User: What surface does this nanobody cover on its target, a YbjN domain-containing protein from Chloroflexota?

Target: MIVPQFFERYEWNCEEVEPGIWRASFADEREEEYDLFVALSDNWLHFAVSPLTPRPVTECFFSLHETLLRLNQSLRLARLALDDEGDVALLADLPLDDLRYAHFAAALDALTSYTRRLAGELSWVATQPGYHSPLF

Starting nanobody: QVQLVESGGGMVQPGGSLRLSCAASGFLFDFSSMSWVRRAPGKGPEWVSTITHSRSITNYADSVKGRFTISRDNAKNTLYLQMNSLKPEDTALYYCAASWKKLNVVHWGQGTQVTVSS

Predicted complex (target, then binder):
Amino acid sequence: MIVPQFFERYEWNCEEVEPGIWRASFADEREEEYDLFVALSDNWLHFAVSPLTPRPVTECFFSLHETLLRLNQSLRLARLALDDEGDVALLADLPLDDLRYAHFAAALDALTSYTRRLAGELSWVATQPGYHSPLF
Amino acid sequence: QVQLVESGGGMVQPGGSLRLSCAASGFLFDFSSMSWVRRAPGKGPEWVSTITHSRSITNYADSVKGRFTISRDNAKNTLYLQMNSLKPEDTALYYCAASWKKLNVVHWGQGTQVTVSS
């Protein structure tokens, strides 16, 4: 089982919440907790930190969506997205062929680093009408 | 083990009603959008309706709007489709599907037959 072994090397606990999907939790500097999911499907590993922010309010949609698109220019390996529920998620995907631990660790590092750097500001953009983020 | 089991199909006359159920187990029902998809004999699949969990957002194909109602009971891990004013063109095998698109996960049931004829 490659995913649990990689999580063990990364020194994170994980839970297999259904066959081929694992969940791990981590926190930012403000003690906000986030769920990270990994799914093995179609010869890929799919990663998601979801939700990244509180539920966006309608009045903030234009500002939030523009901010997400502009930030995506500068993200490496990962991307910001909206899910089917309209919640913000941070996603990454890796092909399984020749996948090494270093690739898995790089994905987790990117996802956790971007979460810690961006989730607080994005939460304000998502919930505070008229807020102008210094992120861009 | 992932399971989606549809039930409630059968034969009904035009203008009648049926209620389909889909019992789910072995996956993250609360994280999934749920859909009904139908396939008439000799035809490709046709999307019927979708319901998102936490937002109560529902969408319907134009061909069923006003006649069909999708709903879900998260305490029972069950999806429903109330079908009213049924027409012969509603005859199809109806499938339940669960998707968690951000992880590229889709689960399908085996289908339940609905036949609308005199």

Model: It covers a face of beta strands bearing the target's hydrophobic Val17, Ile21, Phe37, Ala39 and Leu91, along with the acidic Glu18, Asp42, Asp83, Asp84 and Glu85. Numbering is sequential along each chain, not by an antibody scheme. All structures here are computed, and the effects on binding are predicted from them rather than measured.

User: What does S32Y do in CDR1?

Model: The modelled interface improves greatly. Ser32 has no steady target contact, whereas Tyr32 lies against the target's Glu18 and hydrogen-bonds to it. The binder's Val105 also gains contact with the target's Ile21. Tyrosine probably spans a gap that serine cannot. This variant becomes the template, the design on which further mutations are made.

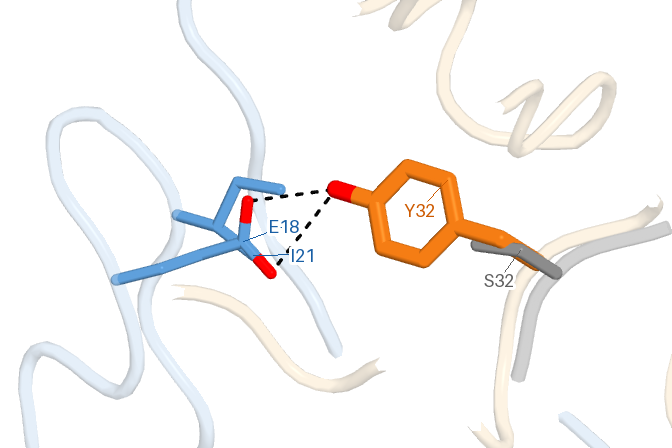
S32Y is shown with the old side chain in gray, the new one in orange, and the target's Glu18 and Ile21 in blue. These views use one predicted model apiece and draw its polar contacts as dashes; some don't hold up in repeat predictions, and the text doesn't count them.

User: And L28Y, in the same loop?

Model: The modelled interface deteriorates, so Leu28 stays. Either residue rests on the target's Val17 and makes a backbone hydrogen bond to Glu18, but with tyrosine the binder's Phe31 loses contact with the target's Phe37. The larger ring may disturb how CDR1 sits.

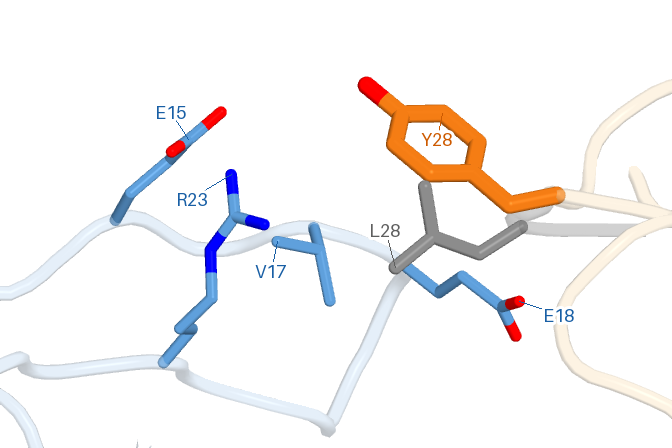
L28Y is shown with the target's Glu15, Val17, Glu18 and Arg23.

User: How does T52S fare in CDR2?

Model: It leaves the modelled interface about the same. Serine, like threonine, touches the target's loop residue Glu85 and hydrogen-bonds to it, suggesting that threonine's methyl group adds little. The template keeps Thr52.

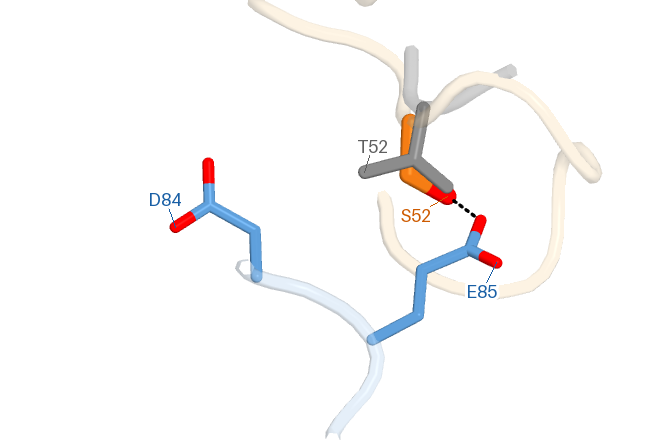
T52S appears beside the target's Asp84 and Glu85.

User: What about N104D in CDR3?

Model: Here the modelled interface deteriorates sharply. Contact with the target's His46 remains, but the backbone hydrogen bond to its Ser41 disappears, and the new carboxylate sits near its Asp42. Repulsion between the negative charges is a likely cause. Asn104 is retained.

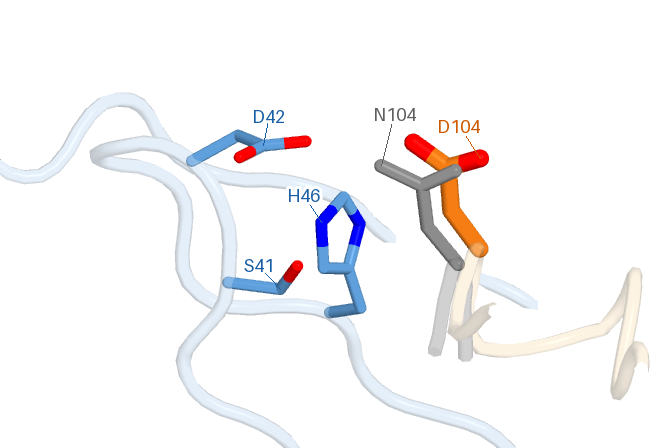
N104D is drawn with the target's Ser41, Asp42 and His46.

User: What happens with S33R in CDR1?

Model: A large deterioration of the modelled interface follows, and the mutation is dropped. Ser33 hydrogen-bonds to the target's Asp84, while the arginine variant cannot be placed reliably. Its charge would seem to suit aspartate, so bulk may be the problem, though there are no dependable contacts to confirm that.

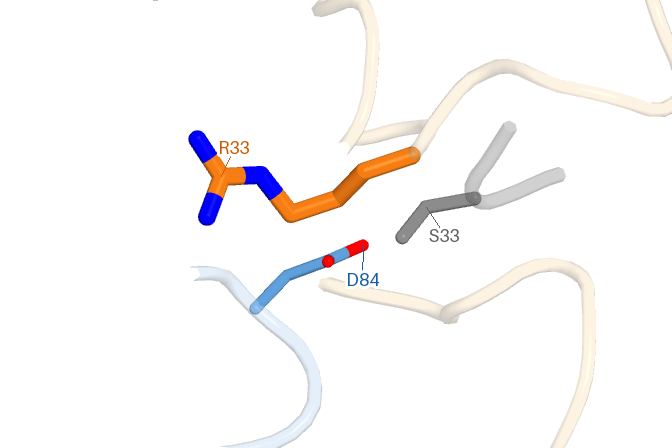
S33R is shown with the target's Asp84.

User: And W100R in CDR3?

Model: The modelled interface deteriorates severely. Trp100 lies across the target's Ile21 and Phe37, whereas arginine only grazes Phe37. The target's Glu18 also loses its hydrogen bond with the binder's His107, while gaining contact with Leu28. A flexible, charged side chain probably covers this hydrophobic patch poorly compared with a broad ring. Trp100 stays.

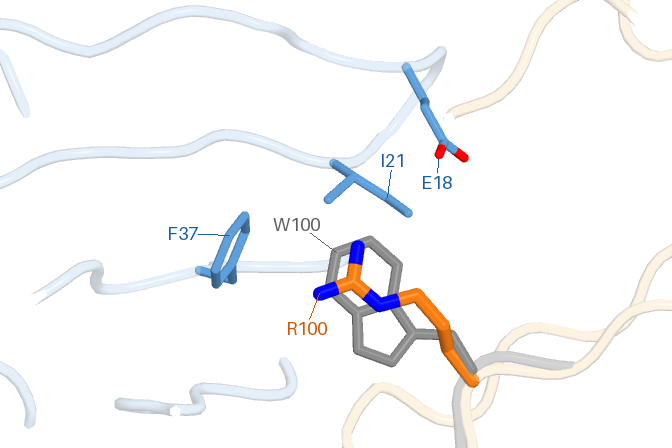
W100R appears with the target's Glu18, Ile21 and Phe37.

User: Back in CDR2, what does T52Y do?

Model: The modelled interface holds roughly steady. Tyrosine gives up threonine's hydrogen bond to the target's Glu85 but leans on both Asp84 and Glu85, and the binder's Ser54 gains a hydrogen bond to the target's Arg55. These changes may cancel out. The template is unchanged.

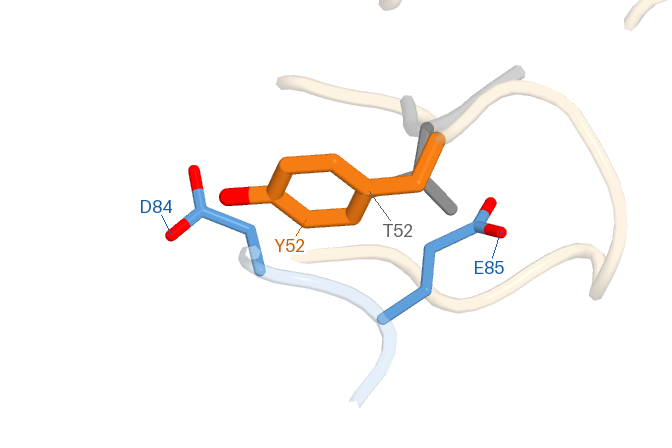
T52Y is drawn beside the target's Asp84 and Glu85.

User: How does S33T compare with the template?

Model: There is little change in the modelled interface, and Ser33 remains. Threonine preserves the hydrogen bond to the target's Asp84. Together with the arginine result, this suggests that the position suits a small side chain bearing a hydroxyl.

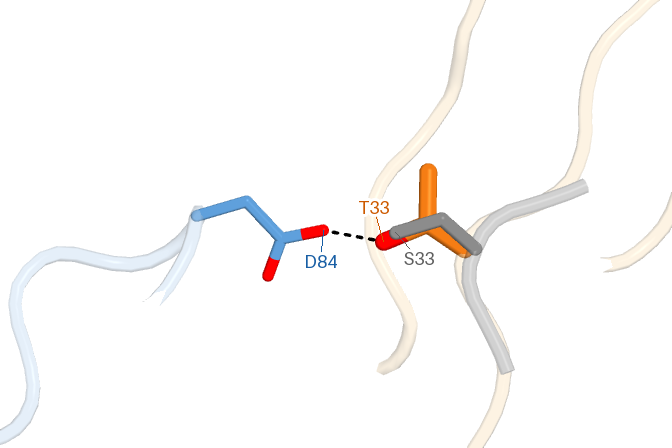
S33T is shown next to the target's Asp84.

User: What about Y32N?

Model: With asparagine, the modelled interface deteriorates greatly. Tyrosine's packing and hydrogen bond at the target's Glu18 give way to an uncertain binding arrangement. Asparagine can form hydrogen bonds, as can the original serine, so tyrosine's reach and ring surface are probably what matter. Tyr32 is kept.

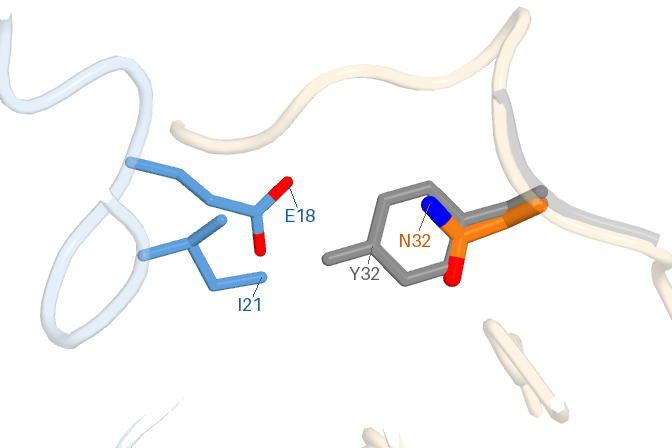
Y32N appears with the target's Glu18 and Ile21.

User: And N104P?

Model: The modelled interface deteriorates markedly, so Asn104 stays. Asparagine touches the target's His46 and makes a backbone hydrogen bond to Ser41, but no trustworthy placement emerges with proline. Proline lacks an amide hydrogen and restricts the backbone, either of which could upset this part of CDR3.

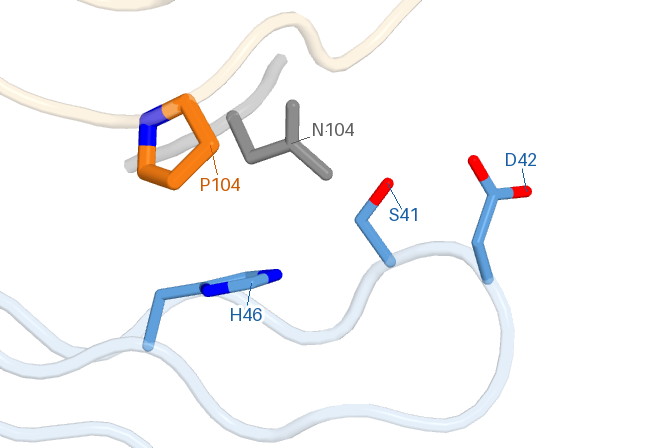
N104P is shown with the target's Ser41, Asp42 and His46.

User: What is the effect of L28F?

Model: It makes the modelled interface deteriorate. Phenylalanine keeps leucine's contact with the target's Val17 and its backbone hydrogen bond to Glu18, so the contacts do not explain the loss. Since tyrosine also does worse, leucine may fit here better than an aromatic ring. It remains in the template.

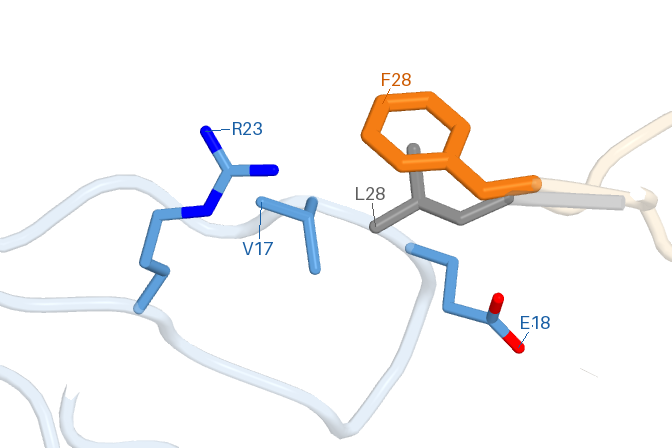
L28F is drawn with the target's Val17, Glu18 and Arg23.

User: How does V105W fare in CDR3?

Model: The modelled interface deteriorates by a wide margin. Val105 sits against the target's Ile21, while the tryptophan variant has no clearly defined position on the target. Both residues are hydrophobic, so the likelier difficulty is room for the much larger ring. Valine stays.

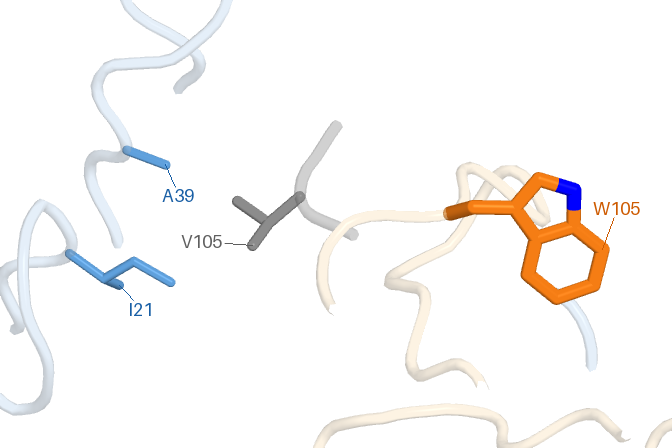
The V105W variant is laid onto the template's pose, with the target's Ile21 and Ala39.

User: What does S56K do in CDR2?

Model: The modelled interface is essentially unchanged. Ser56 only brushes the target's Glu85. Lysine brings a positive charge near the target's Arg55, and the binder's His53 loses its backbone hydrogen bond to Glu85. Both look unfavorable, so the contacts do not account for the tolerance. The template keeps serine.

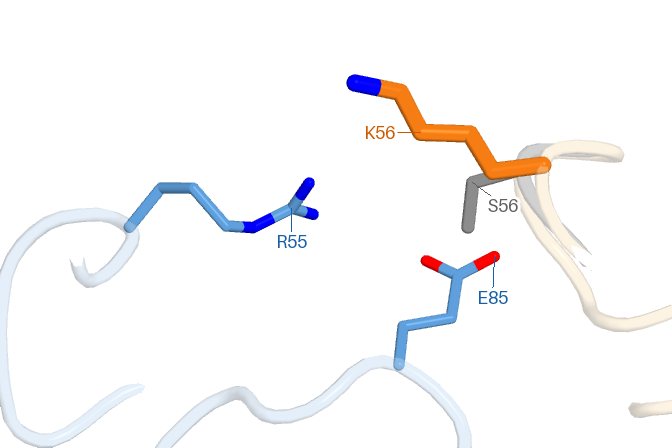
S56K appears with the target's Arg55 and Glu85.

User: And K101R in CDR3?

Model: The modelled interface stays about level. Lys101 lies against the target's Asp84 and forms a salt bridge with it, while arginine keeps just the bridge. The positive charge may matter more than the exact shape. Lys101 is retained.

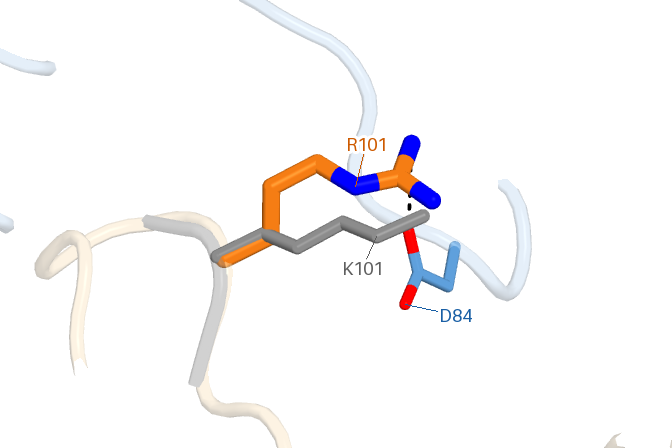
K101R is shown beside the target's Asp84.

User: What about its neighbor, K102L?

Model: The modelled interface improves, and this variant becomes the template. Lys102 touches the target's Ser50, Asp83 and Leu91, with a hydrogen bond to Ser50 and a salt bridge to Asp83. Leucine gives up both polar bonds and nestles against Asp83, Ala89 and Leu91. This partly hydrophobic spot plausibly favors nonpolar packing, since lysine's bonds may not repay the cost of stripping water from its charge.

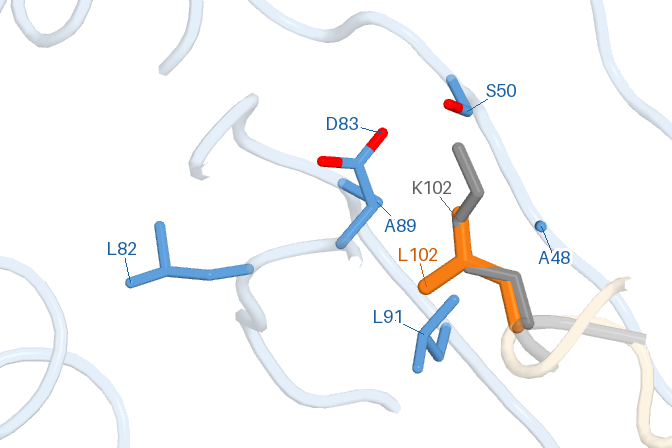
K102L is drawn with the target's Ala48, Ser50, Leu82, Asp83, Ala89 and Leu91.

User: Which design ranks highest overall?

Model: S32Y+K102L does. Its modelled interface improves greatly on the starting one and is predicted with confidence.

Final nanobody: QVQLVESGGGMVQPGGSLRLSCAASGFLFDFYSMSWVRRAPGKGPEWVSTITHSRSITNYADSVKGRFTISRDNAKNTLYLQMNSLKPEDTALYYCAASWKLLNVVHWGQGTQVTVSS

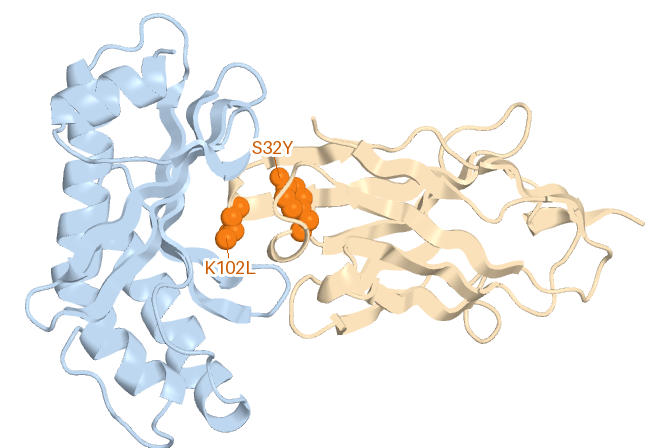
The whole final complex shows the target in pale blue and the binder in pale orange, with the side chains of S32Y+K102L as orange spheres.

User: So what does this target want from a binder?

Model: The predictions favor hydrophobic cover of the strands by CDR3: Trp100 over the target's Ile21 and Phe37, Leu102 against its Ala89 and Leu91, and a compact Val105 at its Ile21. The binder's Phe31 and Leu103 also lie on this face, though no variant tests them.

In CDR1, they favor Leu28 on the target's Val17, the long aromatic hydrogen-bond donor Tyr32 at its Glu18, and serine or threonine at position 33 facing its Asp84. Binder position 101 can pair with that aspartate through lysine or arginine, and neutral Asn104 suits the target's Ser41 and His46. CDR2 positions 52 and 56 tolerate the mutations tried.

The predictions argue against aromatic rings at binder position 28, short polar side chains at 32, bulk at 33 or 105, arginine at 100, and aspartate or proline at 104. Although the site is rich in acids, none of the variants that add positive charge improves the modelled interface.